# Editing a minibinder against an HTH hxlR-type protein

How can one small protein surface suit both charged and greasy neighbors? This site, on a bacterial HTH hxlR-type domain-containing protein, mixes arginines and glutamate with valines, aromatic rings and a proline-rich loop. A binder has to cover nonpolar atoms without stranding charges away from water.

The target sequence: MGMRGDVYDRNCPSREIANHATSHWGSLVLGKLVEGTKRFSGLRRAVPGISEKMLAQTLQALERDGLVLREVRPVIPPHVDYTLTPLGTQVAEQIRGLFGWIEDNLPSLLAAQQAYDARRVDNV

The starting minibinder, 63 residues long: SDEAFQALFEELVANGLSESQAQESVDYLKDNGIEAFSEKFKDEKDDILHYLMVMNEEAAQNQ

In silico complex, binder last:
Amino acid sequence: MGMRGDVYDRNCPSREIANHATSHWGSLVLGKLVEGTKRFSGLRRAVPGISEKMLAQTLQALERDGLVLREVRPVIPPHVDYTLTPLGTQVAEQIRGLFGWIEDNLPSLLAAQQAYDARRVDNV
Amino acid sequence: SDEAFQALFEELVANGLSESQAQESVDYLKDNGIEAFSEKFKDEKDDILHYLMVMNEEAAQNQ
């Protein structure tokens, strides 16, 4: 069955997956995993501001979506490694592209923000 | 002091390290100093706690 999703259909499973991959934390986590396998503590450092609980919840959703592979390492000291799956790599590259576009166009985007703010407050 | 190192050992065991892991950690402190120790064991605490959370979730699913 060659079903294609529709992210604009609230009842389509693709909507939920899109929400996870493009969420505030989900997109940042996917972007950092492009660098390669990271243990949990490494991801916490790599995504400043994320809490332990939010990172764990984010990784669980991405794992359930088939975008991230979780590997439990029962070694000394024990840890959990996270790696992009092949599907996860594809979506993370799309996210990296979006972030790159924003970074490349930041001066124009800031100019637009300043123009908008000046119209609202007269002195700005 | 030996008292400070014993207290650290006991704290590490209370946070989930085995006795051999805790002893290796204390030895690391003695050999490498407090700055290196603090950085190393901050990361391990996060990893150990997350590992335990994952294992607990898996045990609950296999109930």

All structures and binding effects here are computed, not measured. The starting design is our first working design, and it has no reliably modelled position on the target.

## Round 1: D46E+D47H

What if two neighboring aspartates become glutamate and histidine? Both sit in the binder's third helix, with no established contacts. The variant is predicted to bind more weakly. Its placement remains uncertain, leaving no structural explanation.

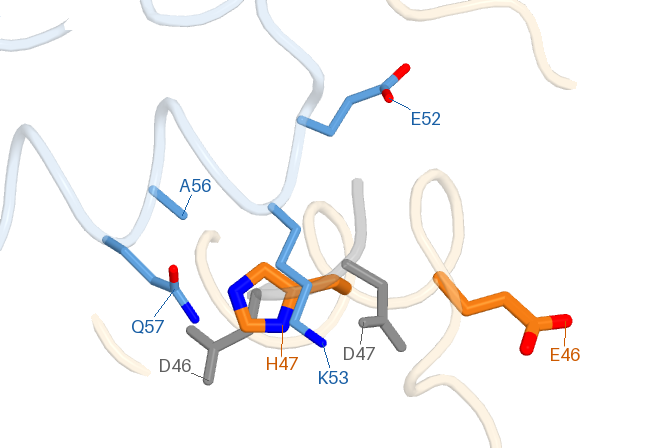
D46E+D47H near the target's Glu52, Lys53 and Ala56, with old side chains gray, new ones orange and target residues blue. The close-ups each come from a single predicted structure, whose polar contacts are dashed; the discussion ignores those that don't recur across predictions.

## Round 2: D43Y+I48W+H50L+E58L

How does a greasier third helix fare? Four residues with no known partners become aromatics or leucines. Predicted affinity decreases, and the added nonpolar surface finds no dependable docking site.

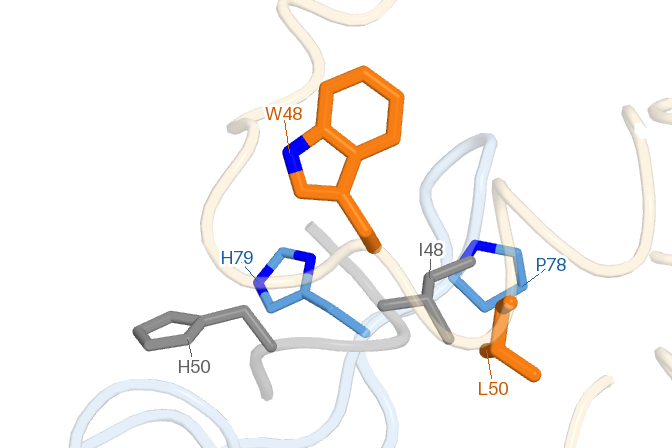
H50L and I48W beside the target's Pro78 and His79.

## Round 3: D43Y+D47S+L49N+H50M

What about removing two acids while making Leu49 polar and His50 nonpolar? These third-helix residues also lack assigned contacts. The predicted effect is negative, with no trustworthy complex to show why.

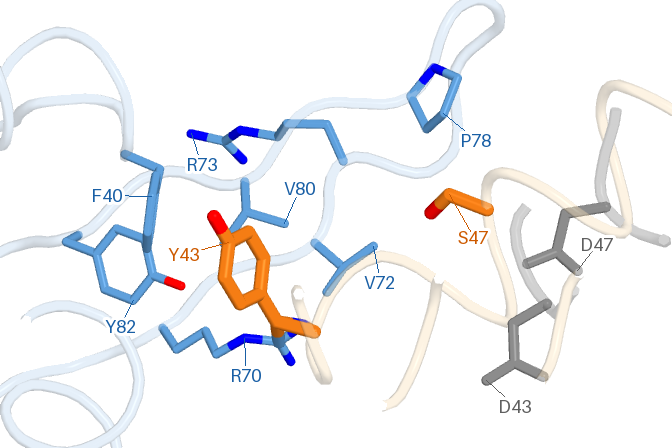
D47S and D43Y with target residues including Phe40, Val72 and Tyr82.

## Round 4: D43N+Y51K

Does more positive charge help? Asp43 becomes neutral and Tyr51 becomes lysine, neither having a defined partner. The pair is expected to reduce affinity, and the docking stays unresolved.

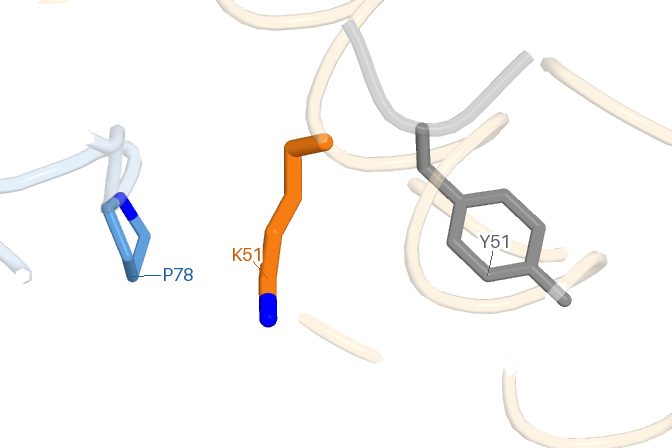
Y51K near the target's Pro78.

## Round 5: Q21E+E24K+H50N+Y51K

What if the second helix changes too? Gln21 and Glu24 take new charges there, while His50 and Tyr51 lose their rings, all without known contacts. This design is predicted to bind more weakly. It too lacks a credible placement.

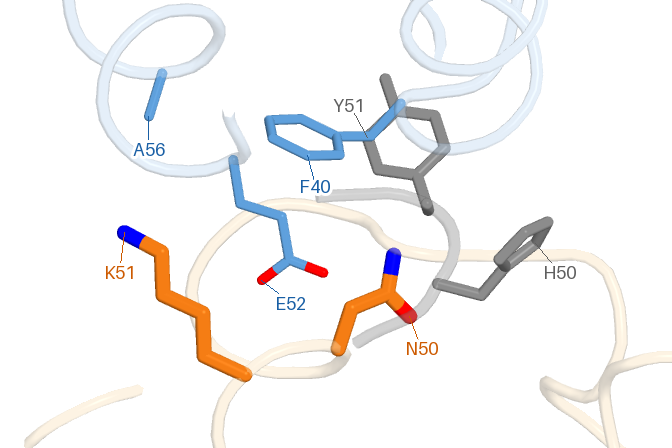
Y51K and H50N near the target's Phe40, Glu52 and Ala56.

## Round 6: D47E+Y51W+V54I+E58L

Do larger side chains suit the third helix? Asp47, Tyr51 and Val54 grow and Glu58 turns nonpolar, again with no established partners. Predicted affinity falls, and the model is too uncertain to implicate any one edit.

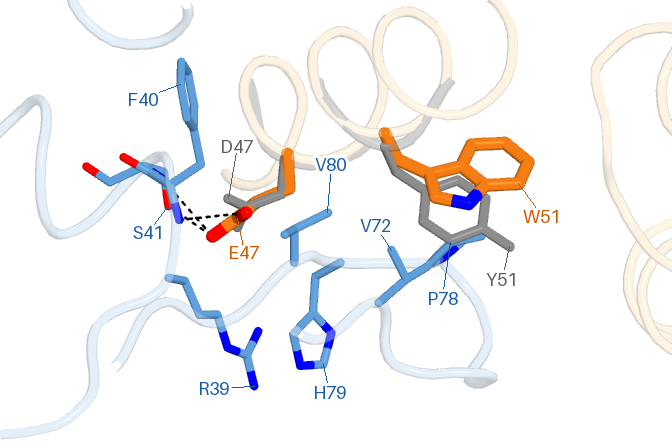
D47E and Y51W with target residues including Arg39, Ser41 and Val80.

## Round 7: D46A+I48M

What happens when Asp46 shrinks to alanine and Ile48 becomes flexible methionine? Neither has defined contacts beforehand. The variant is predicted to bind more tightly and becomes the working design.

A credible complex now appears. Ala46 grazes the target's Phe40, Ser41 and Glu52, while Met48 rests on its Pro78. Removing an acid near that glutamate may relieve repulsion, and methionine may mold to the proline ring, but the two effects cannot be separated.

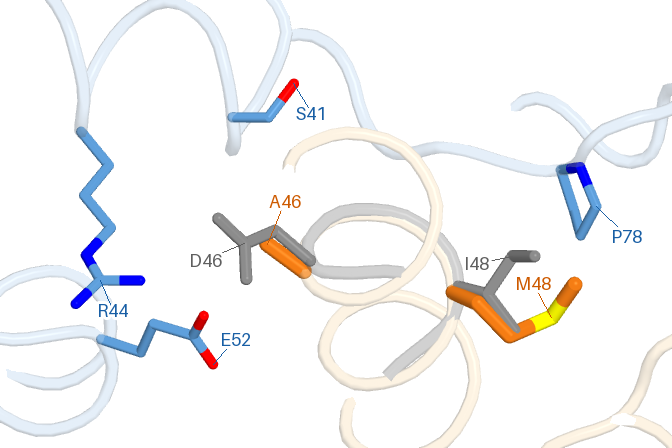
D46A+I48M with the target's Ser41, Arg44, Glu52 and Pro78.

## Round 8: D47S+M55F

Can serine stand in for Asp47 while Met55 turns aromatic? Asp47 forms a salt bridge with the target's Arg39, hydrogen-bonds to its Ser41 side chain and backbone, and lies against its His79. Met55 just brushes the target's Val72.

Predicted affinity drops sharply, and the complex loses definition. Short, neutral serine probably cannot sustain the aspartate's network, though the phenylalanine may contribute.

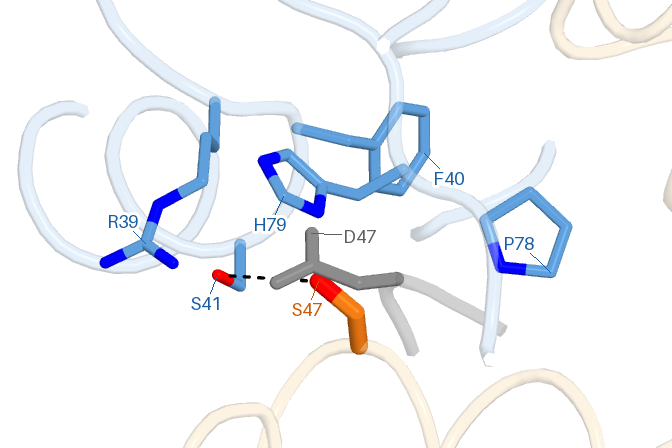
D47S with the target's Arg39, Ser41 and His79.

## Round 9: D43N+D47V

What if both aspartates go neutral? Asp43 touches the target's Ser41 and pairs with its Arg45, while Asp47 bonds to its Arg39 and Ser41. The variant is predicted to bind far more weakly and has no reliable placement. Valine's side chain offers neither charge nor hydrogen bonds, making position 47 a plausible cause.

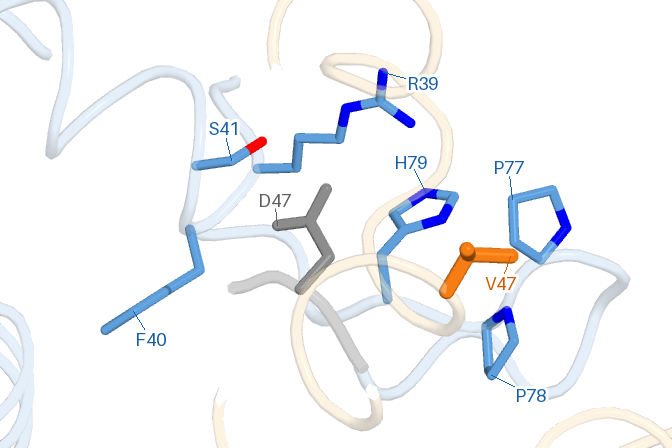
D47V with the target's Arg39, Ser41 and His79.

## Round 10: D43R+M48K

How are two new positive charges received? They replace Asp43, partner of the target's Arg45, and Met48, which covers its Pro78. Predicted affinity is about the same, and the working design stays.

Arg43 still touches the target's Ser41, despite the like charge of Arg45 nearby. Lys48 keeps the proline contact, presumably through its hydrocarbon stem. Elsewhere, the binder's Glu44 reaches the target's Pro77, and its His50 leaves the target's Ala56. The salt bridge at 43 appears dispensable.

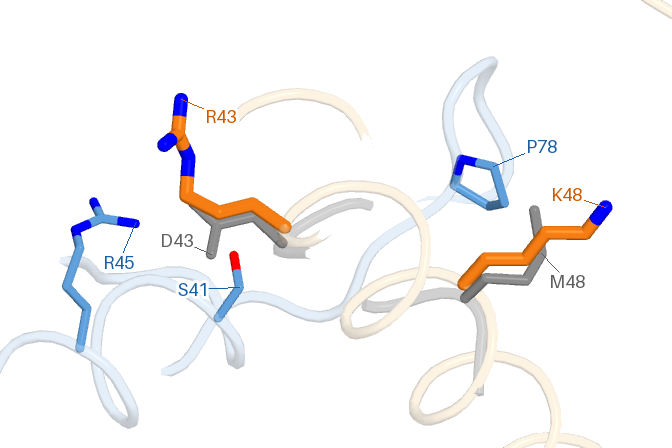
D43R+M48K with the target's Ser41, Arg45 and Pro78.

## Round 11: M53F+V54F

Is there room for two phenylalanines? Met53 lies on the target's Ala56, and Val54 on its Arg70 and Val80. The edits are expected to reduce affinity. The docking becomes uncertain, perhaps because rigid rings crowd the helix away from the surface.

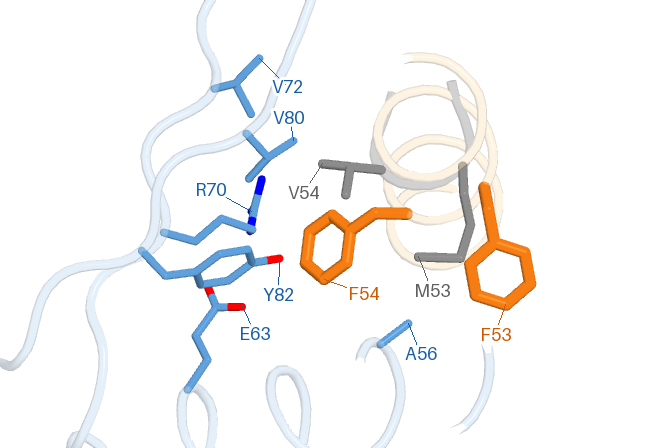
M53F+V54F with target residues including Ala56, Arg70 and Val80.

## Round 12: D43R+A46Y

What does Arg43 do alongside a tyrosine? Asp43 pairs with the target's Arg45, and Ala46 sits lightly by its Phe40, Ser41 and Glu52. The predicted effect is negative, and no convincing complex remains. Since Arg43 was tolerated in round 10, the tyrosine's bulk is the likelier problem.

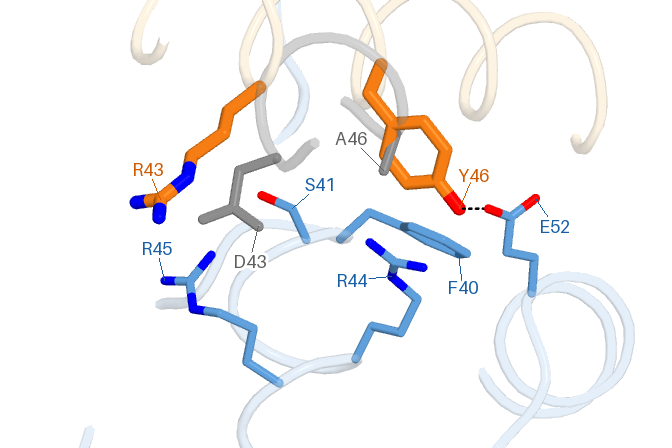
A46Y+D43R with target residues including Phe40, Arg45 and Glu52.

## Round 13: D43G+E58N

How much do two salt bridges matter? Asp43 pairs with the target's Arg45, and Glu58 with its Arg70. Predicted affinity hardly changes, so the edits are not carried forward.

Gly43 skims the target's Pro77 and Asn58 skims its Arg70, which also loses its bridge to the binder's Glu57. Compensation may explain the tie: the binder's Glu44 takes up the target's Ser41 and Arg45, and its Glu11 meets the target's Pro74.

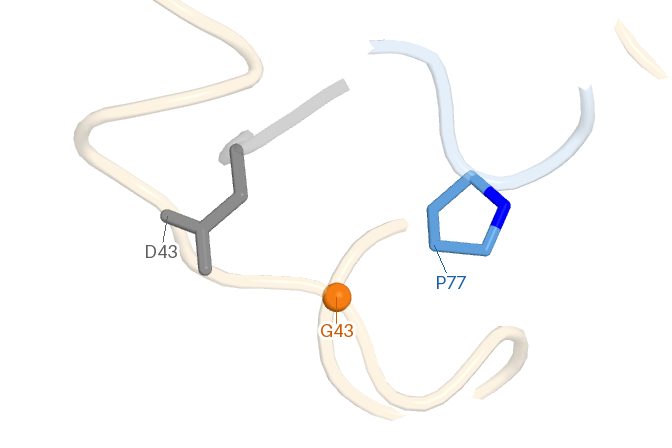
D43G near the target's Pro77.

## Round 14: E24Q+N62Q

Can residues without steady target contacts matter? Glu24 in the second helix and Asn62 near the binder's end both become glutamine. The variant is predicted to bind much more tightly and is the new working design.

Gln24 settles on the target's Ile76, while Gln62 finds no lasting partner. The binder's Ser25 and Tyr28 gain the target's Pro77, and its Glu44 pairs with the target's Arg39. Losing a charge may let the second helix approach the nonpolar loop, although neither edit is tested alone.

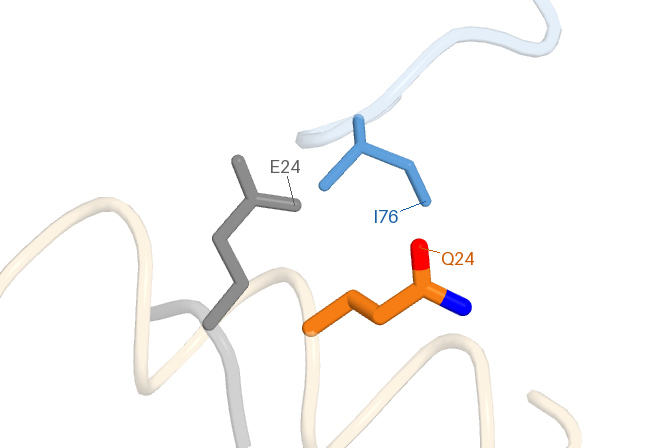
E24Q beside the target's Ile76.

## Round 15: Y51F+E57Q

What do a hydroxyl and a charge contribute? Tyr51 nestles among the target's Val72, Pro74, Pro78, His79 and Val80, while Glu57 lightly touches its Gln60 and Arg70. Predicted affinity decreases greatly. Phe51 and Gln57 keep the same neighbors, so the contacts do not explain the loss.

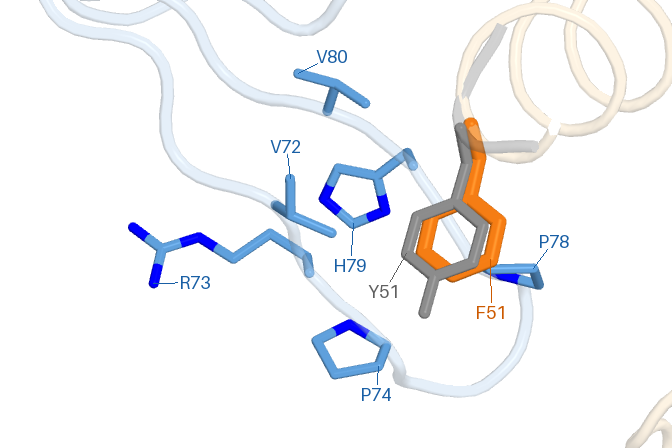
Y51F with target residues including Val72, Pro74 and Pro78.

## Round 16: E10D+Q21W+K40E+Q61A

What does a second-helix tryptophan do, alongside three edits elsewhere? Gln21 touches the target's Ile76, whereas Glu10, Lys40 and Gln61 have no steady partners. The set is expected to enhance affinity and is carried forward.

Trp21 spreads across the target's Pro74, Val75, Ile76 and Pro78, hydrogen-bonding to the Val75 backbone. Its broad ring and NH group seem well suited to this loop. The other three still make no lasting contact, but indirect contributions remain possible.

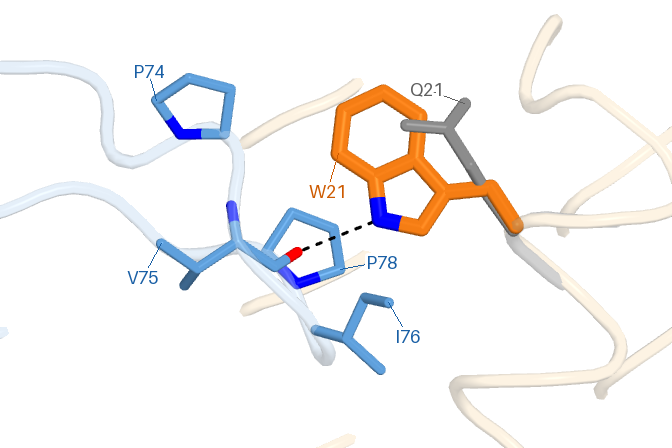
Q21W with the target's Pro74, Val75, Ile76 and Pro78.

## What this target wants

The best design combines rounds 7, 14 and 16, and is predicted to bind far more tightly than the start, with a confidently modelled interface.

Its sequence: SDEAFQALFDELVANGLSESWAQQSVDYLKDNGIEAFSEEFKDEKADMLHYLMVMNEEAAAQQ

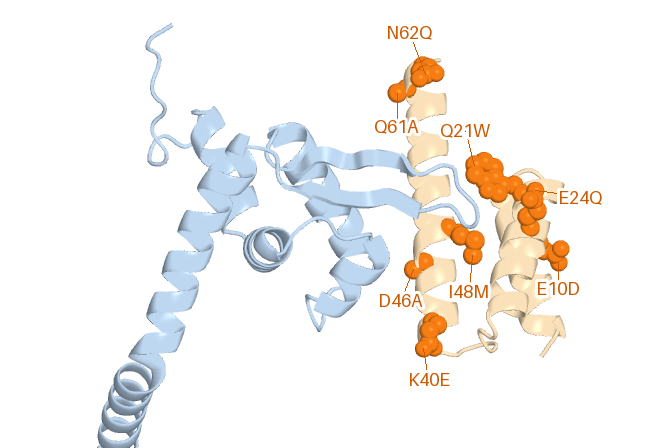
The whole final complex, with the target pale blue, the binder pale orange and side chains that differ from the start as orange spheres.

The predictions favor aspartate at binder position 47, facing the target's Arg39 and Ser41. Every design replacing it fares worse, though always with other edits present. The acids at 43 and 58, which pair with the target's Arg45 and Arg70, look more negotiable.

Around the target's proline-rich loop, the models favor tryptophan at binder position 21, neutral glutamine at 24, a flexible chain such as methionine at 48 and tyrosine at 51, supported by Ser25 and Tyr28. The binder's His50 adds packing and a hydrogen bond to the target's Tyr82.

The predictions also favor keeping binder position 46 small and uncharged. They argue against paired phenylalanines at 53 and 54, and against removing Tyr51's hydroxyl together with Glu57's charge.